# A nanobody against a HigA family antitoxin

The starting design is a 126-residue nanobody that sits against a largely helical surface of its target, a bacterial HigA family addiction module antitoxin.

Target sequence: MKKLMNVHPGEILSDVIEELGISTYRLAKETHIPASNLYDIIAGKRGITADISVRLGRFFEQSDQFWLNIQNSYEFRK

Starting nanobody: QVQLVESGGGPVEAGGSLRLSCAASGRTSGIVLFAWFRQAPGKEREFLSVLTWRSGRTSIADSVKGRFTMSRDPAKITVYLQMNGLKPEDTAVYYCAALAPIRDPGGRFLRADADWGQGTQVTVSS

Co-folded model of the target and the binder:
């Protein structure tokens, strides 16, 4: 029943940066996203906005909407 | 740098099921995630699902939740998209993508690149 729930996009982001071997602090510096916002996203306390999605996409050379698509799937669940 | 080969597409009747596969080869040790997308004629590419490789965590787009599931076989470095209850609106080319780092000779992270498969056609007839 609950096993099909999407995970918070911060869990996906955390998995990605851990496996890439980059710190949250370095990600903040490179993307110009405030570090507190990234820590809150990874902790599941903050969602990914369109602006944050664009900045993450440029750093990871992903589409501007990749991370936003993940966030939207989560938010639709409430 | 990573080669992705999708398979399992084809024609299927509405209400039917298909299982797509995406097998990775080449420089696979750095892959951090796989994702499935689809693109119907005249439409933008649509995100369907993502799986982070080491953890196995997945996220499925709401448009296909309850019908599509994503899974993996770590031994074969392969991900799957199980598609049930197919509808004519699911007709599209389905693409697999993998994200992996690009590093300098000293191992320093430079950027992450996506590699894409060639796509596999799914055609759902009514």
């Amino acid at each position: 029943m609950k096993k099909l729930m999407n995970v918070h996009p911060g869990e996906i982001l955390s998995d990605v940066i851990e496996e890439l071997g980059i710190s949250t602090y370095r990600l903040a510096k490179e993307t110009h996203i405030p570090a507190s916002n990234l820590y809150d996203i990874i902790a599941g306390k903050r969602g990914i906005t369109a602006d944050i999605s664009v900045r993450l996409g440029r750093f990871f050379e992903q589409s501007d909407q990749f991370w936003l698509n993940i966030q939207n799937s989560y938010e639709f669940r409430k | 740098q990573v080669q992705l080969v999708e398979s399992g597409g084809g024609p299927v009747e509405a209400g039917g099921s298909l299982r797509l596969s995406c097998a990775a080869s080449g420089r696979t040790s750095g892959i951090v995630l796989f994702a499935w997308f689809r693109q119907a004629p005249g439409k933008e590419r649509e995100f369907l699902s993502v799986l982070t490789w080491r953890s196995g965590r997945t996220s499925i787009a709401d448009s296909v939740k309850g019908r599509f599931t994503m899974s993996r076989d770590p031994a074969k470095i392969t991900v799957y998209l199980q598609m049930n209850g197919l509808k004519p609106e699911d007709t599209a080319v389905y693409y697999c993508a993998a994200l992996a780092p690009i590093r300098d000779p000293g191992g320093r992270f430079l950027r992450a690149d996506a590699d894409w498969g060639q796509g596999t056609q799914v055609t759902v007839s009514s």

Numbering runs sequentially along each chain, not by an antibody scheme. The nanobody's CDR1 and framework rest on target F66, with V32 reaching target E19 and L20. CDR2 meets target E11 and D15, while CDR3 lies across target L20, I22, F59 and F60, close to E61.

All structures and binding effects here are computed, not measured. Every mutation is in the nanobody, and each design is built on and compared with the template, the best design so far.

## CDR1 and CDR2

Would you expect L33→M + R54→K to help this nanobody engage the target?

Yes, it is predicted to help. In CDR1, the longer, flexible M33 keeps leucine's contact with target F66 and also reaches V16. In CDR2, K54 still lies against target E19 and adds a backbone hydrogen bond to it. Either could explain the gain, and both enter the template.

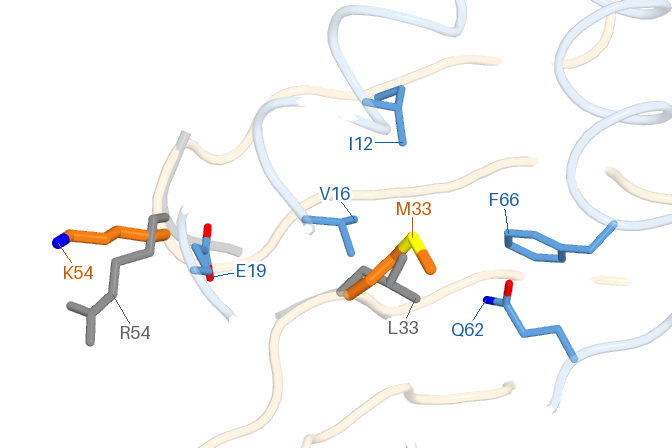
L33→M + R54→K near target V16, E19 and F66, with old side chains gray, new ones orange and target residues blue. Each close-up shows one of several predicted models, with close polar atoms joined by dashes; the discussion ignores those that don't recur across predictions.

Gain, loss or no change from M33→L + P101→G?

Essentially no change is predicted. Leucine keeps target F66 but gives up V16, and glycine in CDR3 loses most of proline's contact with target L20. Nanobody F47 also slips off target I70. These contacts seem dispensable here, and the template stays as it is.

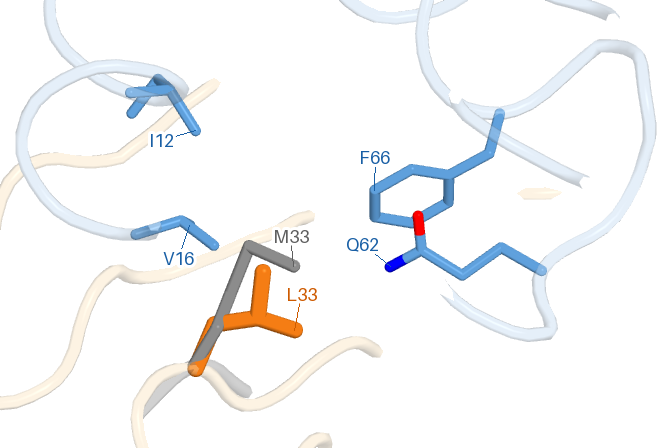
M33→L beside target I12, V16 and F66.

Could K54→N + S59→R strengthen binding?

No, predicted binding drops sharply. N54 hydrogen-bonds to target E19. R59, replacing a serine that only grazes the target, contacts its V7 and I12 and forms salt bridges with E11 and D15. But the pose shifts: nanobody T52 and S55 lose their hydrogen bonds to target D15, and T52 leaves I12. The new arginine may be disrupting an established network, so attractive charge pairs need not mean a better fit.

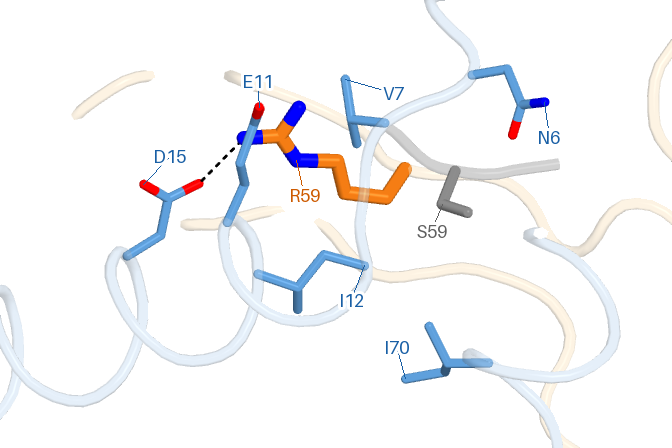
S59→R among target V7, E11, I12 and D15.

## The hydrophobic surface around target L20

If we make V32→Y + F109→S, do we lose affinity?

Yes, predicted affinity falls a long way. F109 in CDR3 covers target L20, I22 and F59 and makes a backbone hydrogen bond with R26, whereas the small, polar serine retains only a brush with F59. Y32 adds target V16, but nanobody M33 loses that contact and A112 leaves target F60. Uncovering the hydrophobic patch is a plausible cause, though tyrosine's bulk may contribute.

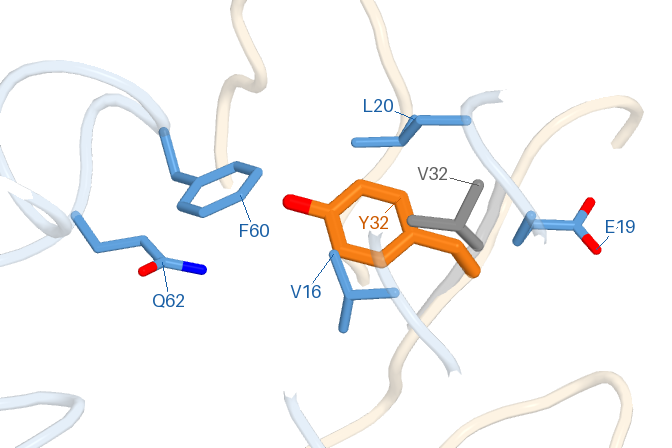
V32→Y beside target V16, E19 and L20.

Would you expect F109→L + A112→G to improve engagement?

No, it should hinder it, according to the prediction. L109 preserves phenylalanine's contacts, but G112 lacks the methyl group that rests on target F60. Nanobody R108 also comes near the like-charged target R26. Lost packing and a looser backbone at 112 are reasonable suspects, and neither mutation is kept.

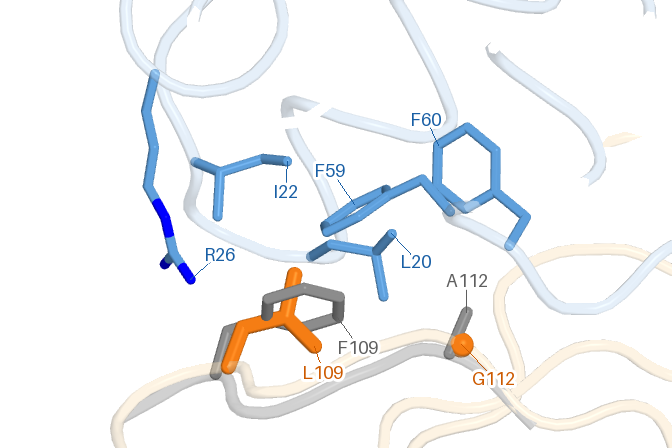
F109→L + A112→G against target L20, I22, F59 and F60.

## CDR3 near target E61 and Q62

Gain, loss or no change from D113→Q?

A predicted gain. Aspartate puts a negative charge beside target E61, while neutral glutamine hardly contacts it. Neighbouring nanobody A114 gains a backbone hydrogen bond to E61, although F47 loses target I70. This single mutation probably works by relieving repulsion, and it joins the template.

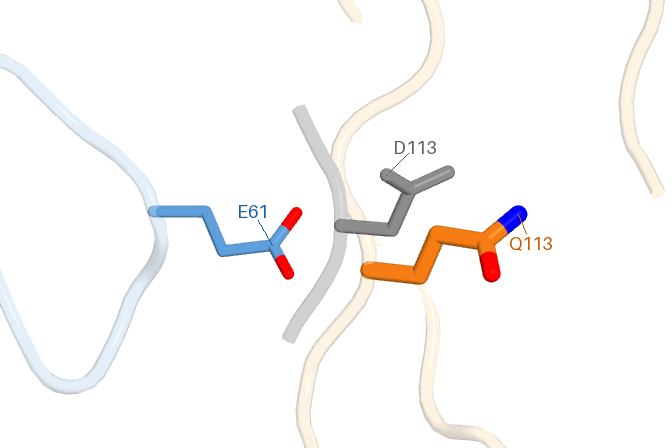
D113→Q next to target E61.

Could F109→L + A114→Q boost binding?

Yes, modelled binding improves. Q114 trades alanine's backbone bond with target E61 for packing and a hydrogen bond with Q62, a good match between amides. L109 lets go of target F59 but holds L20, I22 and R26. Nanobody M33 gains target W67, and F47 regains I70. Both mutations are carried forward. Since L109 also appears in the weaker design with G112, its own effect remains uncertain.

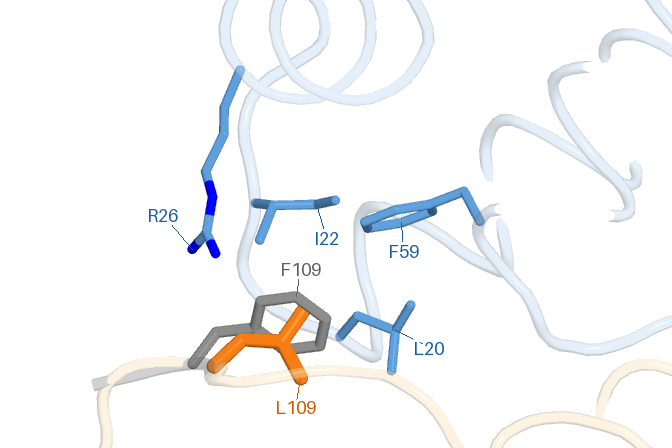
F109→L beside target L20, I22, R26 and F59.

## Side chains facing target V16, L20 and F66

If we make L99→F + P101→A, do we lose affinity?

Yes, the predicted loss is large. In CDR3, L99 touches target F60, and phenylalanine spreads onto V16, L20 and Q62 as well. A101 keeps little of proline's contact with target L20. Meanwhile, nanobody M33 loses target W67 and L109 loses I22. Because glycine at 101 is tolerated in an earlier pair, crowding by F99 seems the likelier problem.

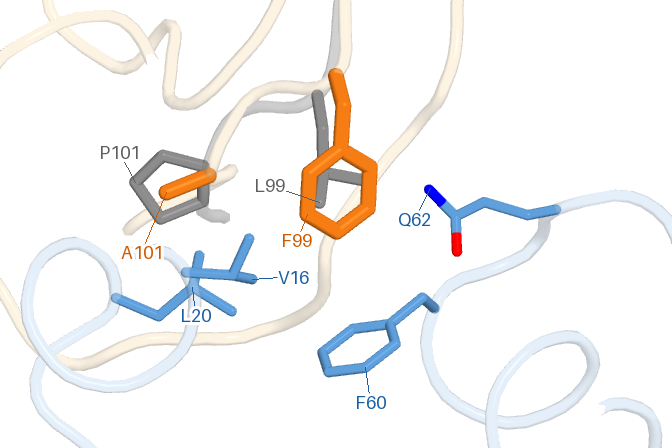
L99→F + P101→A near target V16, L20, F60 and Q62.

Would you expect V50→I + L109→K to help?

No, it is expected to hinder engagement severely. In CDR2, I50 contacts target I12 instead of I70. K109 gives up target L20, I22 and the backbone bond with R26. A charged lysine is a poor match for a hydrophobic patch bordered by arginine. That echoes the design with S109, although I50 may share the blame.

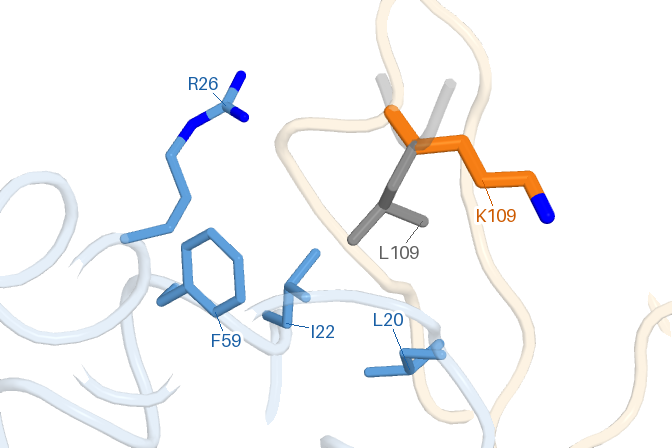
L109→K near target L20, I22, R26 and F59.

Gain, loss or no change from V32→T?

No real change is computed. Threonine is close to valine in shape, keeps target E19 and L20, and adds V16. Elsewhere, nanobody K54 loses its backbone bond with target E19, and A112 gains L20. This CDR1 site apparently accepts a small polar group, but the template retains valine.

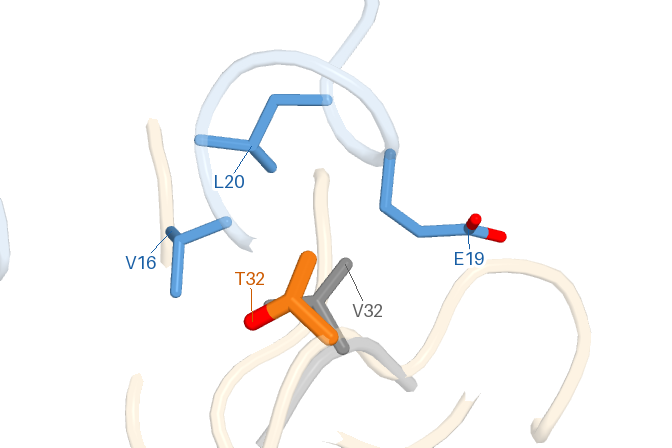
V32→T against target V16, E19 and L20.

Could A35→P + L110→F tighten binding?

No, predicted binding stays about level. P35 in CDR1 rests on target F66 just as alanine does, and neither leucine nor phenylalanine at 110 in CDR3 makes lasting contact with the target. The interface hardly changes, and neither mutation is adopted.

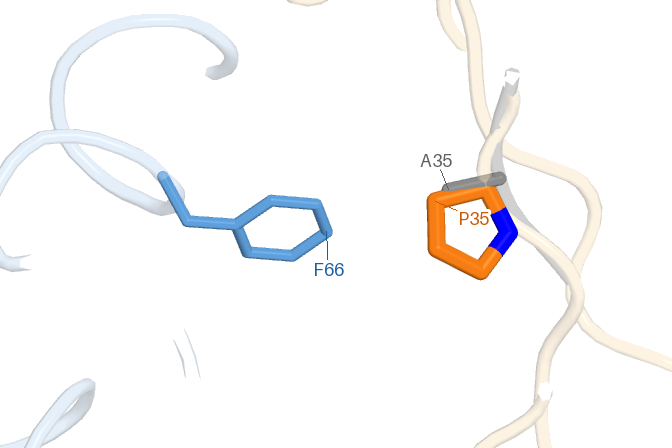
A35→P beside target F66.

## The aromatic patch and its acidic neighbours

If we make R111→Y + A112→Y, do we lose affinity?

Yes, computed affinity falls steeply. Y111 gives up arginine's salt bridge with target E61 and finds no stable partner. Y112 extends from target F60 to F59 and L20, while nanobody L109 loses L20. The missing charge pair, a ring that crowds its neighbour, or both could be responsible.

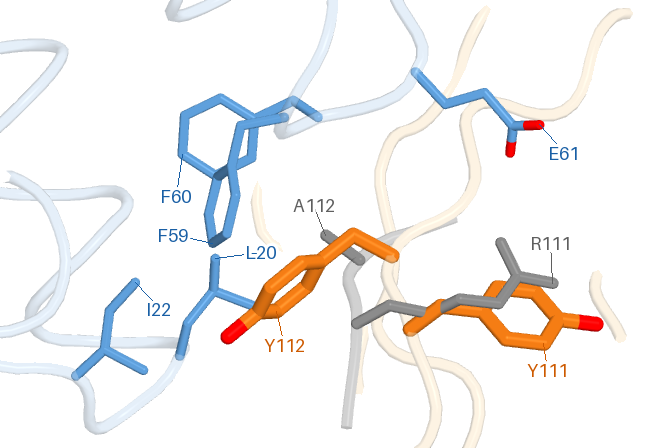
R111→Y + A112→Y near target L20, F59, F60 and E61.

Would you expect R57→E + A112→L to aid engagement?

No, engagement is predicted to suffer badly. Reversing the charge at 57 in CDR2 removes the salt bridges with target E11 and D15 and sets an acid beside E11. L112 reaches target L20, F59 and F60, and again nanobody L109 loses L20. Repulsion and crowding are both plausible, and this pair cannot separate them.

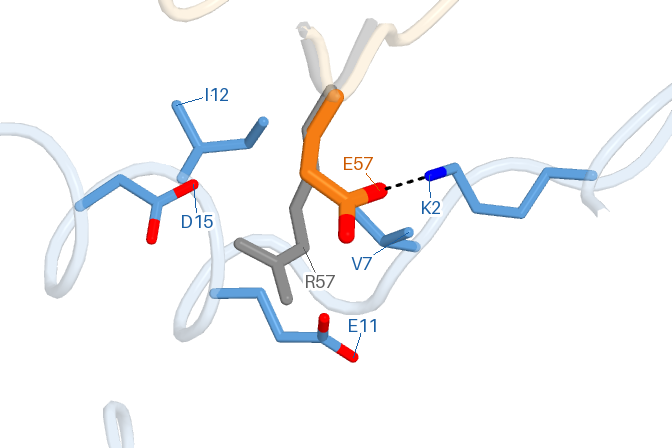
R57→E near target V7, E11, I12 and D15.

Gain, loss or no change from L99→T + P101→S?

Little change is predicted. T99 exchanges leucine's packing on target F60 for a hydrogen bond to Q62, and S101 only skims target L20. Nanobody Q114 loses its own bond to Q62, and R111 loses its salt bridge with target E61, so that bridge may not be essential. Smaller residues seem acceptable at 99 and 101, but the template is unchanged.

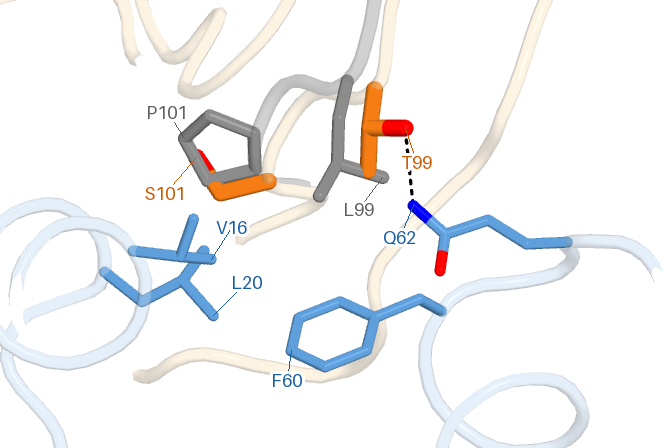
L99→T + P101→S near target V16, L20, F60 and Q62.

Could V32→A + A112→P boost binding?

Yes, the prediction is for stronger binding. A32 keeps target E19 and L20 and adds V16. P112 covers target F59 as well as F60, while nanobody L109 stays on L20. Proline may suit this spot because it is compact and stiffens the loop. Nanobody K54 moves from target E19 to a salt bridge with E18, and R103 gains a hydrogen bond to the E19 backbone. Both mutations enter the template, with the credit undivided.

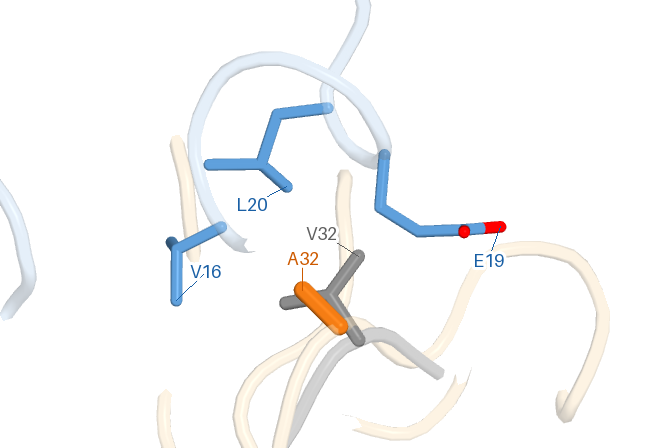
V32→A beside target V16, E19 and L20.

If we make R57→K, do we lose affinity?

No, predicted affinity holds about steady. Lysine preserves the salt bridges with target E11 and D15 and the contact with V7. Positive charge seems to matter more here than arginine's particular shape. The template keeps R57.

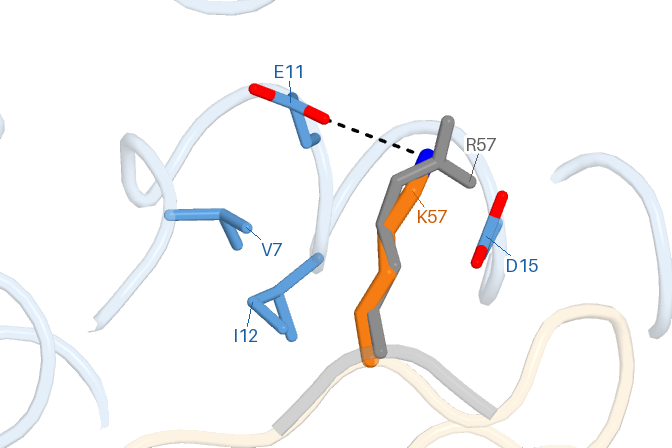
R57→K among target V7, E11, I12 and D15.

## What this target wants from a binder

The best design overall carries V32→A + L33→M + R54→K + F109→L + A112→P + D113→Q + A114→Q. Its modelled interface is confident, and it is predicted to bind far better than the start.

Final nanobody: QVQLVESGGGPVEAGGSLRLSCAASGRTSGIAMFAWFRQAPGKEREFLSVLTWKSGRTSIADSVKGRFTMSRDPAKITVYLQMNGLKPEDTAVYYCAALAPIRDPGGRLLRPQQDWGQGTQVTVSS

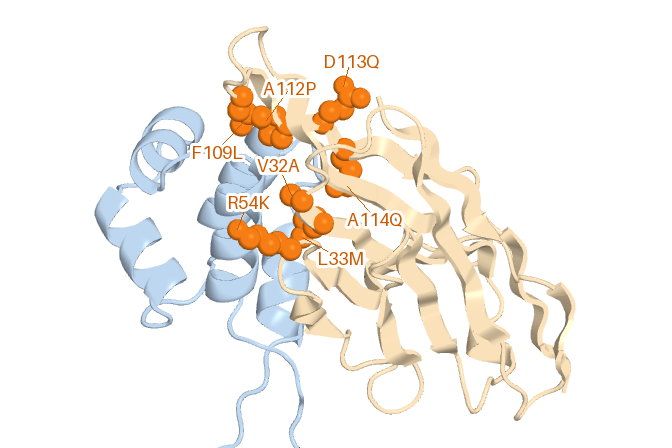
The whole final complex, with the target pale blue, the nanobody pale orange and side chains that differ from the start as orange spheres.

The predictions favor close-fitting hydrophobic cover. Nanobody M33, F37 and F47 meet target F66. Position 109 suits leucine or phenylalanine over target L20 and I22, and 112 suits a compact proline or alanine against target F60. Small side chains fit at 32, while 99 and 101 tolerate smaller, polar replacements.

Around that surface, they favor partners for the target's acids: arginine or lysine at 57 for E11 and D15, with T52 and S55 hydrogen-bonded to D15. The best design also pairs K54 with target E18, R111 with E61 and Q114 with Q62. The clearest single lesson is to prefer neutral glutamine to aspartate at 113, beside target E61.

The predictions disfavor designs with serine or lysine at 109, glycine or bulky residues at 112, aromatic rings at 32 or 99, an acid at 57, or arginine at 59. Each of these warnings comes from paired mutations and is therefore an inference. Together they suggest that a new contact is of little use when it displaces well-placed neighbours.